# A nanobody against a Ruthenibacterium GNAT family acetyltransferase

Target, a GNAT family acetyltransferase from Ruthenibacterium, or possibly one domain of it: MANEIAKVPGMTFIRANKSYSGSYQGMRWRVWIDEEHFCAAVWPQPWNFAHTDESEKTTEQFELSEEGLQAAESWIAAQYEAQLARWKEAKNHPTF

Starting binder, a 120-residue nanobody: EVQLAESGGGLVEPGGSLRLSCAASGRTSSILGMGWGRQAPGKQRELVATIYPKASPIYVDSVKGRFTISRDNAKNTVYLQMNSLKPEDTAVYYCNAYWRENRYNTALSWGQGTQVTVSS

The site centers on a helical stretch of the target from Glu66 to Ala82, beside a strand bearing Glu60 and Phe62. At the start, the binder's CDR1 and CDR3 loops meet the helix around Glu67 and Gln70, CDR2 spans the strand and the middle of the helix, and framework residue Leu47 rests against target Glu81 and Ala82. Numbering is sequential along each chain and follows no antibody scheme.

All structures and binding effects here are model predictions, and experiments might show something different. Each round makes one or two substitutions in the template, meaning the best design so far.

## The edge of CDR2 and the CDR3 loop

Round 1. With Lys54→Gly in CDR2, predicted binding stays put. Binder Lys54 only grazes target Glu60, and glycine does the same. Despite their opposite charges, the lysine and glutamate form no steady salt bridge, so there is probably little to lose. The starting design remains the template.

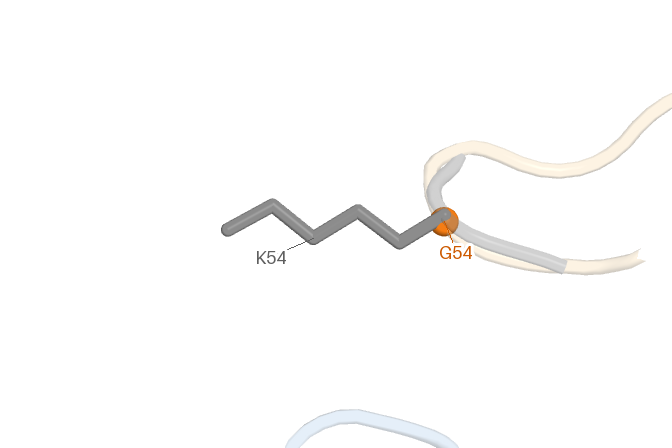
Lys54→Gly, with the old side chain gray and the new one orange; target residues are blue in close-ups, though none is near enough to be drawn here. Only one of the repeated predictions is pictured each time, with dashes for its possible hydrogen bonds; the text goes by what most predictions agree on, which may be fewer bonds.

Round 2. As long as Ser56→Thr in CDR2 and Thr106→Val in CDR3 are included, the binder is expected to outbind the template. Binder residue 56 keeps its backbone hydrogen bond to target Glu60, and residue 106 still lies against target Gln70. Valine has a methyl where threonine has a hydroxyl, which may suit the glutamine's carbon stem, but the contacts are unchanged and neither substitution can be credited alone. Both enter the template.

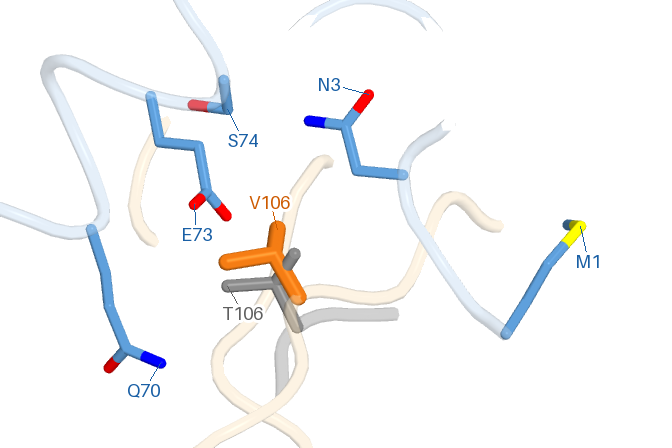
Thr106→Val, with target Met1, Asn3, Gln70, Glu73 and Ser74.

Round 3. Entry for Arg103→His and Asn105→Ala in CDR3: relative to the template, modelled binding is about unchanged. Binder residue 103 hydrogen-bonds to target Gln70 through its backbone, which histidine can do as well as arginine. Binder Asn105 only brushes target Lys7 and Gln70, and alanine keeps the light touch on Gln70. Neither substitution is kept.

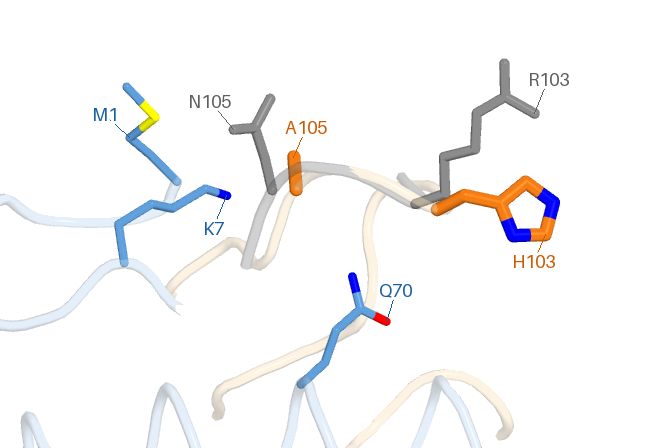
Arg103→His and Asn105→Ala, with target Met1, Lys7 and Gln70.

Round 4. What happens with Asn102→Gly and Tyr104→Phe in CDR3 is that predicted binding goes down sharply. In the template, the backbones of binder Asn102 and Tyr104 hydrogen-bond to target Gln70 and Lys7, respectively. The variant cannot be placed reliably on the target, so its contacts are unknown. Glycine may loosen the loop that presents these bonds, although the loss of the tyrosine hydroxyl cannot be ruled out as a cause. The template stands.

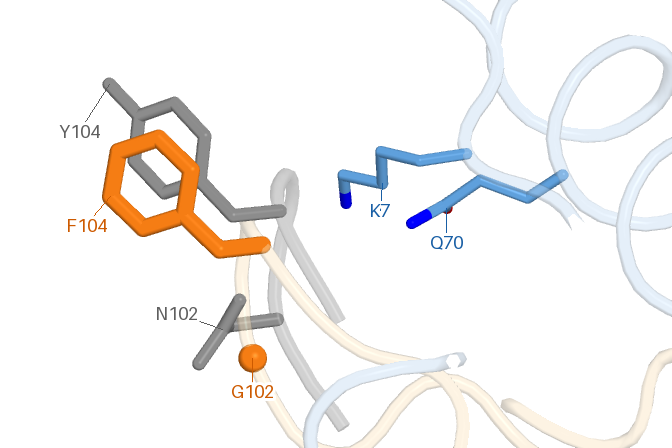
Asn102→Gly and Tyr104→Phe, laid onto the template's pose beside target Lys7 and Gln70.

## Along the target helix

Round 5. With Tyr52→Phe included in CDR2, the binder is predicted to outperform the template. Binder Tyr52 sits among target Phe62, Ala71, Ser74 and Trp75, hydrogen-bonding to Ser74 and to the backbone of Ser74 and Trp75. Phenylalanine gives up those bonds but keeps the same neighbors, while binder Ile58 and Tyr98 gain contact with target Ala78.

A buried hydroxyl must shed its water, and in this largely nonpolar spot its hydrogen bonds may not repay that cost. Removing it may also let the binder settle closer to the helix. Phe52 joins the template.

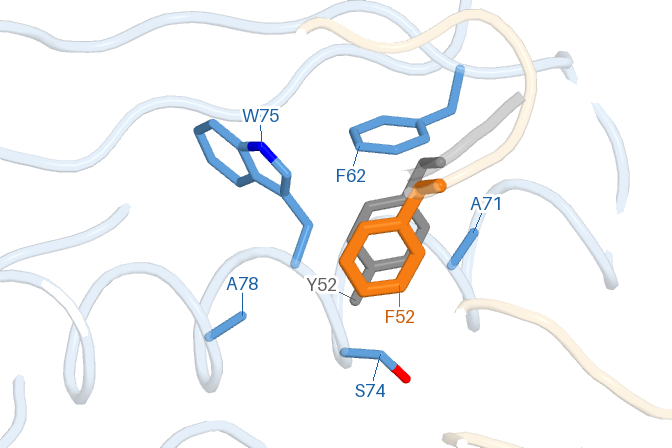
Tyr52→Phe, with target Phe62, Ala71, Ser74, Trp75 and Ala78.

Round 6. Entry for Thr50→Val in CDR2 and Arg100→Lys in CDR3: computed binding holds near the template's level. Binder residue 50 touches target Ala78 either way. Lysine at 100 stays against target Gln70 but trades arginine's hydrogen bond there for contact and a salt bridge with target Glu67. Meanwhile, binder Leu32 loses target Ala71 and binder Tyr98 loses target Ala78. The gains and losses may cancel, and the pair is not carried forward.

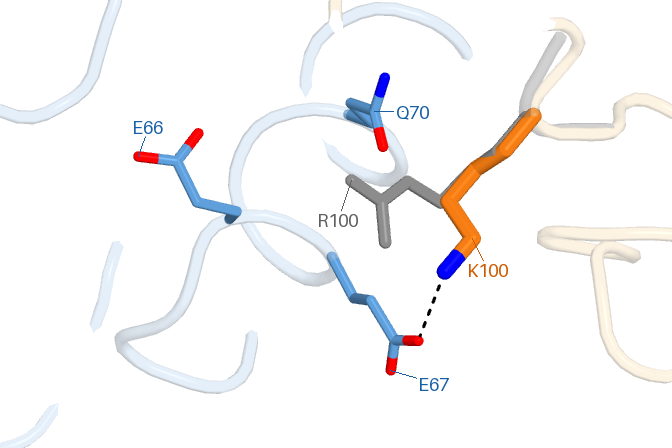
Arg100→Lys, with target Glu66, Glu67 and Gln70.

Round 7. With Tyr98→Val in CDR3, predicted binding falls steeply. Binder Tyr98 lies against target Ala2, Ser74 and Ala78, spanning the N-terminal loop and the helix. The valine variant has no dependable bound arrangement. A short, branched side chain probably cannot cover these small residues as a broad ring does. Tyr98 stays.

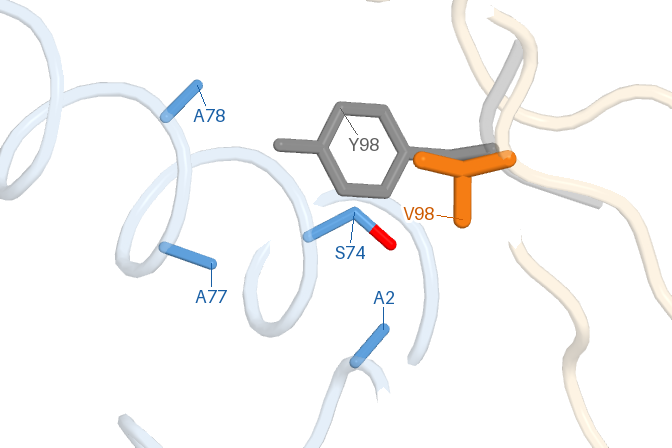
Tyr98→Val, laid onto the template's pose beside target Ala2, Ser74, Ala77 and Ala78.

## CDR3 near Gln70, and the CDR2 face

Round 8. As long as Arg103→Glu and Tyr104→His are included in CDR3, the binder is expected to track the template closely. The backbone hydrogen bonds from binder residue 103 to target Gln70 and from 104 to target Lys7 both survive. Even a charge reversal is tolerated, which suggests that these positions work mainly through their backbone. The template is unchanged.

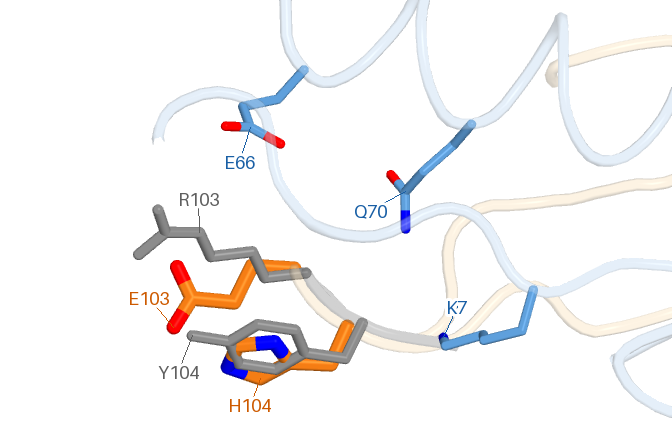
Arg103→Glu and Tyr104→His, with target Lys7, Glu66 and Gln70.

Round 9. Entry for Tyr59→Pro in CDR2 and Arg103→Lys in CDR3: relative to the template, modelled binding deteriorates severely. Beforehand, binder Tyr59 only skims target Ala82 and the Arg103 backbone bonds to target Gln70; afterwards, no trustworthy complex emerges. Proline is the likelier cause, since position 103 has already accepted histidine and glutamate. It lacks an amide hydrogen and restricts the backbone, so it could distort the end of CDR2, though it is not tested alone. Both substitutions are dropped.

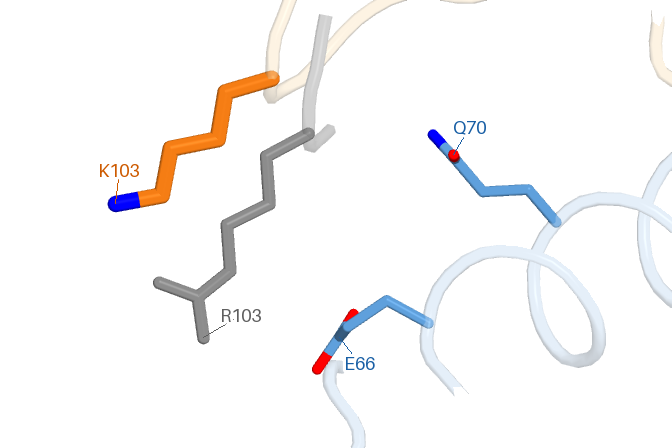
Arg103→Lys, laid onto the template's pose beside target Glu66 and Gln70.

Round 10. What happens with Phe52→Arg in CDR2 is that computed binding drops a long way. The binder's phenyl ring nestles among target Phe62, Ala71, Ser74 and Trp75, whereas the arginine variant's position is uncertain. Burying a charge there is probably costly, in line with the preference for phenylalanine over tyrosine. Phe52 is retained.

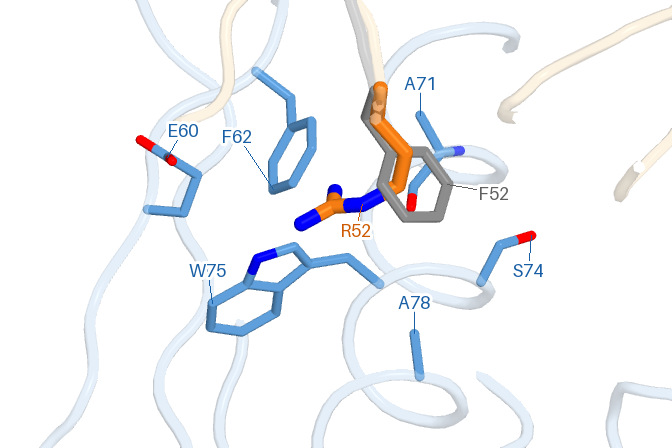
Phe52→Arg, laid onto the template's pose beside target Glu60, Phe62, Ala71, Ser74, Trp75 and Ala78.

## Between the helix and the target's N-terminal loop

Round 11. With Val106→Leu included in CDR3, the binder is predicted to underperform the template. Leucine keeps valine's contact with target Gln70, reaches target Glu73 and adds a backbone hydrogen bond to target Asn3. However, binder Asn102 loses its backbone bond to Gln70. The larger side chain may shift the loop, costing more than the new contacts return. Val106 stays.

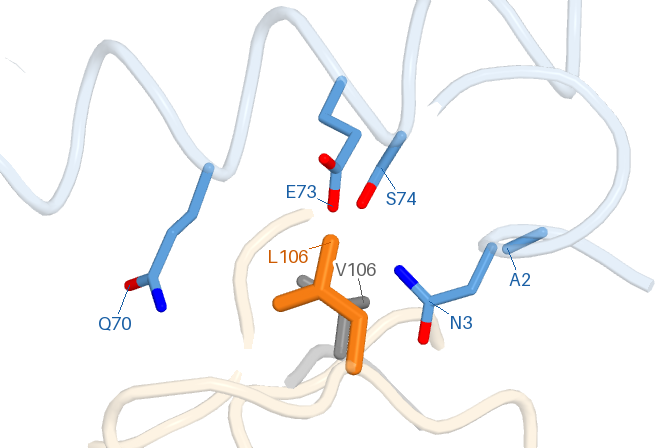
Val106→Leu, with target Ala2, Asn3, Gln70, Glu73 and Ser74.

Round 12. Entry for Tyr98→Phe in CDR3: predicted binding persists much as it is. The binder's ring still meets target Ala2 and Ser74, although contact with Ala78 lapses. Set beside the valine result, this suggests that the ring matters much more than its hydroxyl. The template keeps tyrosine.

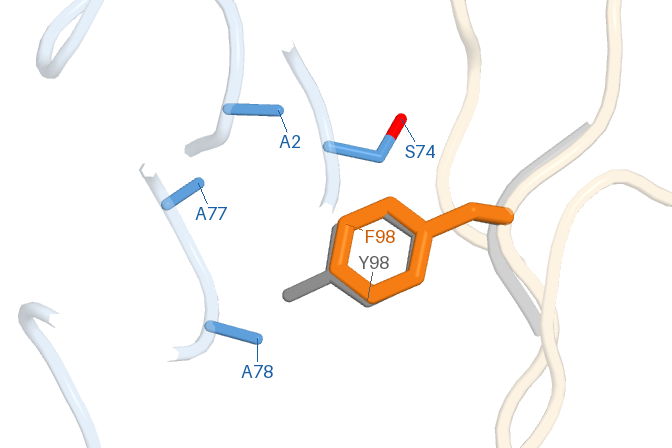
Tyr98→Phe, with target Ala2, Ser74, Ala77 and Ala78.

Round 13. With Ala107→Gly in CDR3, modelled binding goes up. Binder Ala107 has no lasting contact with the target, and glycine only brushes target Ala2. The gains appear nearby: the backbone of binder Tyr104 bonds to target Asn3, while binder Asn105 rests against target Met1 and hydrogen-bonds to Lys7. Glycine's small size and backbone freedom plausibly let CDR3 fit along the target's N-terminal loop. Gly107 enters the template.

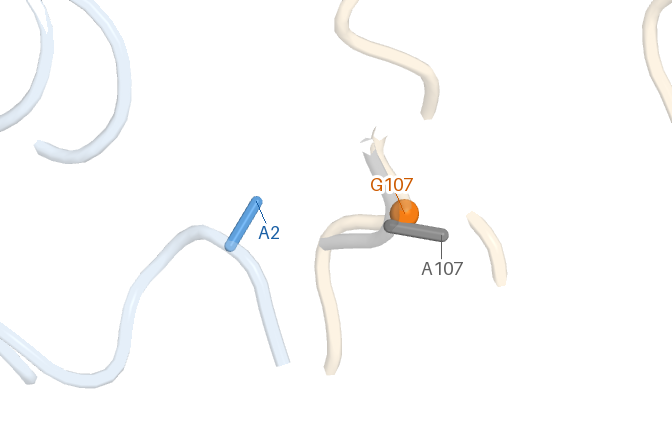
Ala107→Gly, with target Ala2.

## CDR3 and CDR1 across the helix face

Round 14. As long as Arg100→Leu is included in CDR3, the binder is expected to fall far short of the template. Binder Arg100 lies along target Glu67 and Gln70 and hydrogen-bonds to Gln70; leucine keeps only the packing against Gln70. The backbone bonds from binder Asn102 to target Gln70 and from binder Tyr104 to target Asn3 and Lys7 also disappear, though binder Phe52 picks up contact with target Ala71.

Since lysine is tolerated in round 6, a long, positively charged side chain seems to anchor CDR3 at this acidic end of the helix. Arg100 stays.

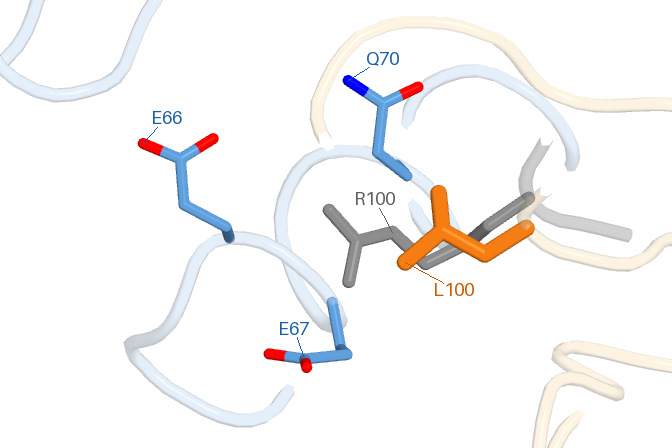
Arg100→Leu, with target Glu66, Glu67 and Gln70.

Round 15. Entry for Val106→Ser in CDR3: relative to the template, computed binding deteriorates. In the current template, binder Val106 sits against target Ala2, Asn3 and Gln70, and its backbone hydrogen-bonds to Asn3 and to the backbone of Ala2. Serine makes only glancing contacts, and the bonds from binder Tyr104 to target Asn3 and from binder Asn105 to target Lys7 are lost. With leucine also disfavored, the position appears to suit a compact, branched, nonpolar side chain. Val106 is retained.

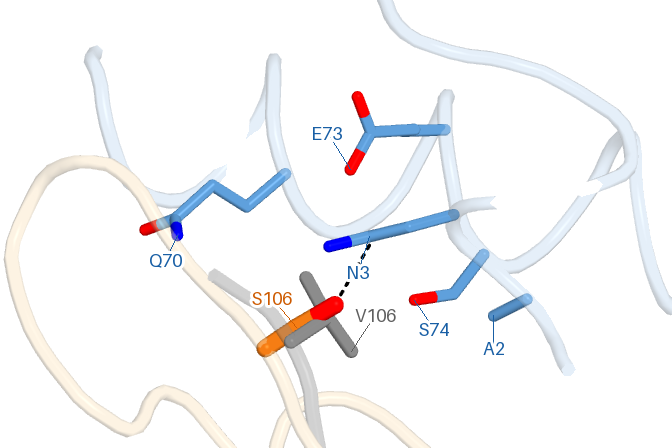
Val106→Ser, with target Ala2, Asn3, Gln70, Glu73 and Ser74.

Round 16. What happens with Leu32→Ile in CDR1 is that predicted binding goes down. Binder Leu32 covers target Glu67, Gln70 and Ala71, while isoleucine misses Ala71, which binder Phe52 contacts instead. Farther off, binder Tyr98 loses target Ala2, and binder Tyr104 and Asn105 lose their respective bonds to target Asn3 and Lys7. The two side chains are equal in size, so branching closer to the backbone probably alters how the binder sits. The template keeps leucine.

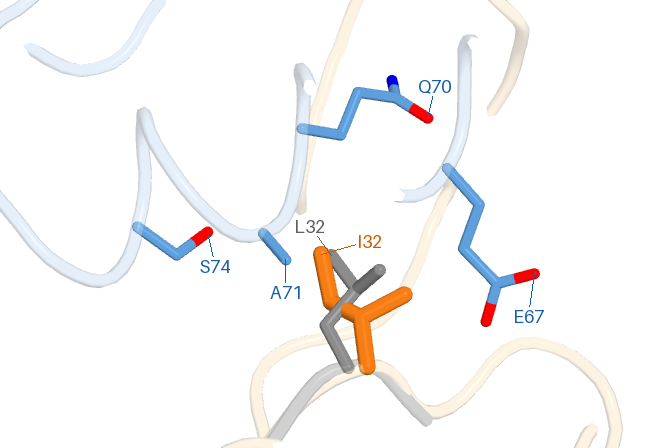
Leu32→Ile, with target Glu67, Gln70, Ala71 and Ser74.

Round 17. With Tyr98→Leu included in CDR3, the binder is predicted to underperform the template by a wide margin. Binder Tyr98 spans target Ala2, Ser74 and Ala78, but the leucine variant finds no reliable placement. Leucine and valine both fare poorly where phenylalanine is tolerated, which points to a need for a flat aromatic ring beyond nonpolar character alone. Tyr98 stays.

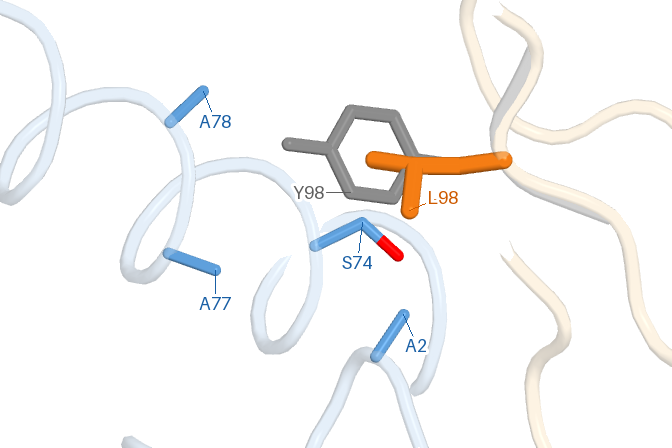
Tyr98→Leu, laid onto the template's pose beside target Ala2, Ser74, Ala77 and Ala78.

## The whole interface

The best design carries Tyr52→Phe, Ser56→Thr, Thr106→Val and Ala107→Gly. It is predicted to bind far better than the starting nanobody, and its interface is modelled with confidence.

Final binder: EVQLAESGGGLVEPGGSLRLSCAASGRTSSILGMGWGRQAPGKQRELVATIFPKATPIYVDSVKGRFTISRDNAKNTVYLQMNSLKPEDTAVYYCNAYWRENRYNVGLSWGQGTQVTVSS

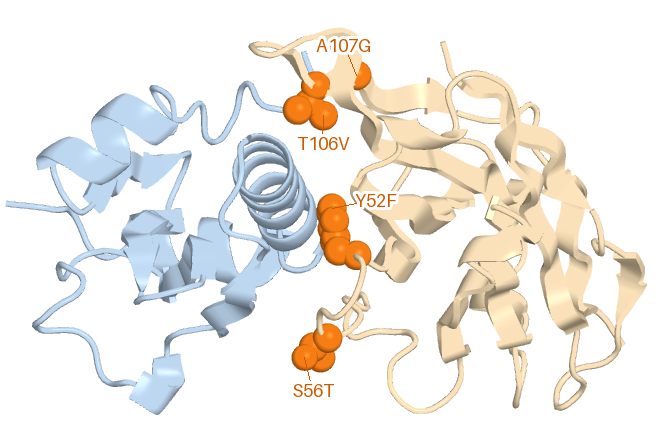
The final complex, with the target pale blue, the binder pale orange and the side chains that differ from the start as orange spheres.

Along the target helix, the predictions favor two aromatic residues on the binder: phenylalanine at 52, against target Ser74 and Trp75, and tyrosine or phenylalanine at 98, against target Ala2 and Ser74. Near target Glu67 and Gln70, they favor leucine at binder position 32 and a long, positive side chain at 100. At the target's N-terminal loop, they favor binder Val106 followed by Gly107, which appears to help CDR3 form its hydrogen bonds. Binder Thr56 holds target Glu60 through its backbone, but its own benefit is not isolated. Binder positions 54, 103 and 104 look more permissive.

The predictions disfavor arginine at binder position 52, aliphatic replacements at 98, leucine at 100, isoleucine at 32, and either leucine or serine at 106. Proline at 59 and glycine at 102 also warrant caution, although each appears only alongside another substitution.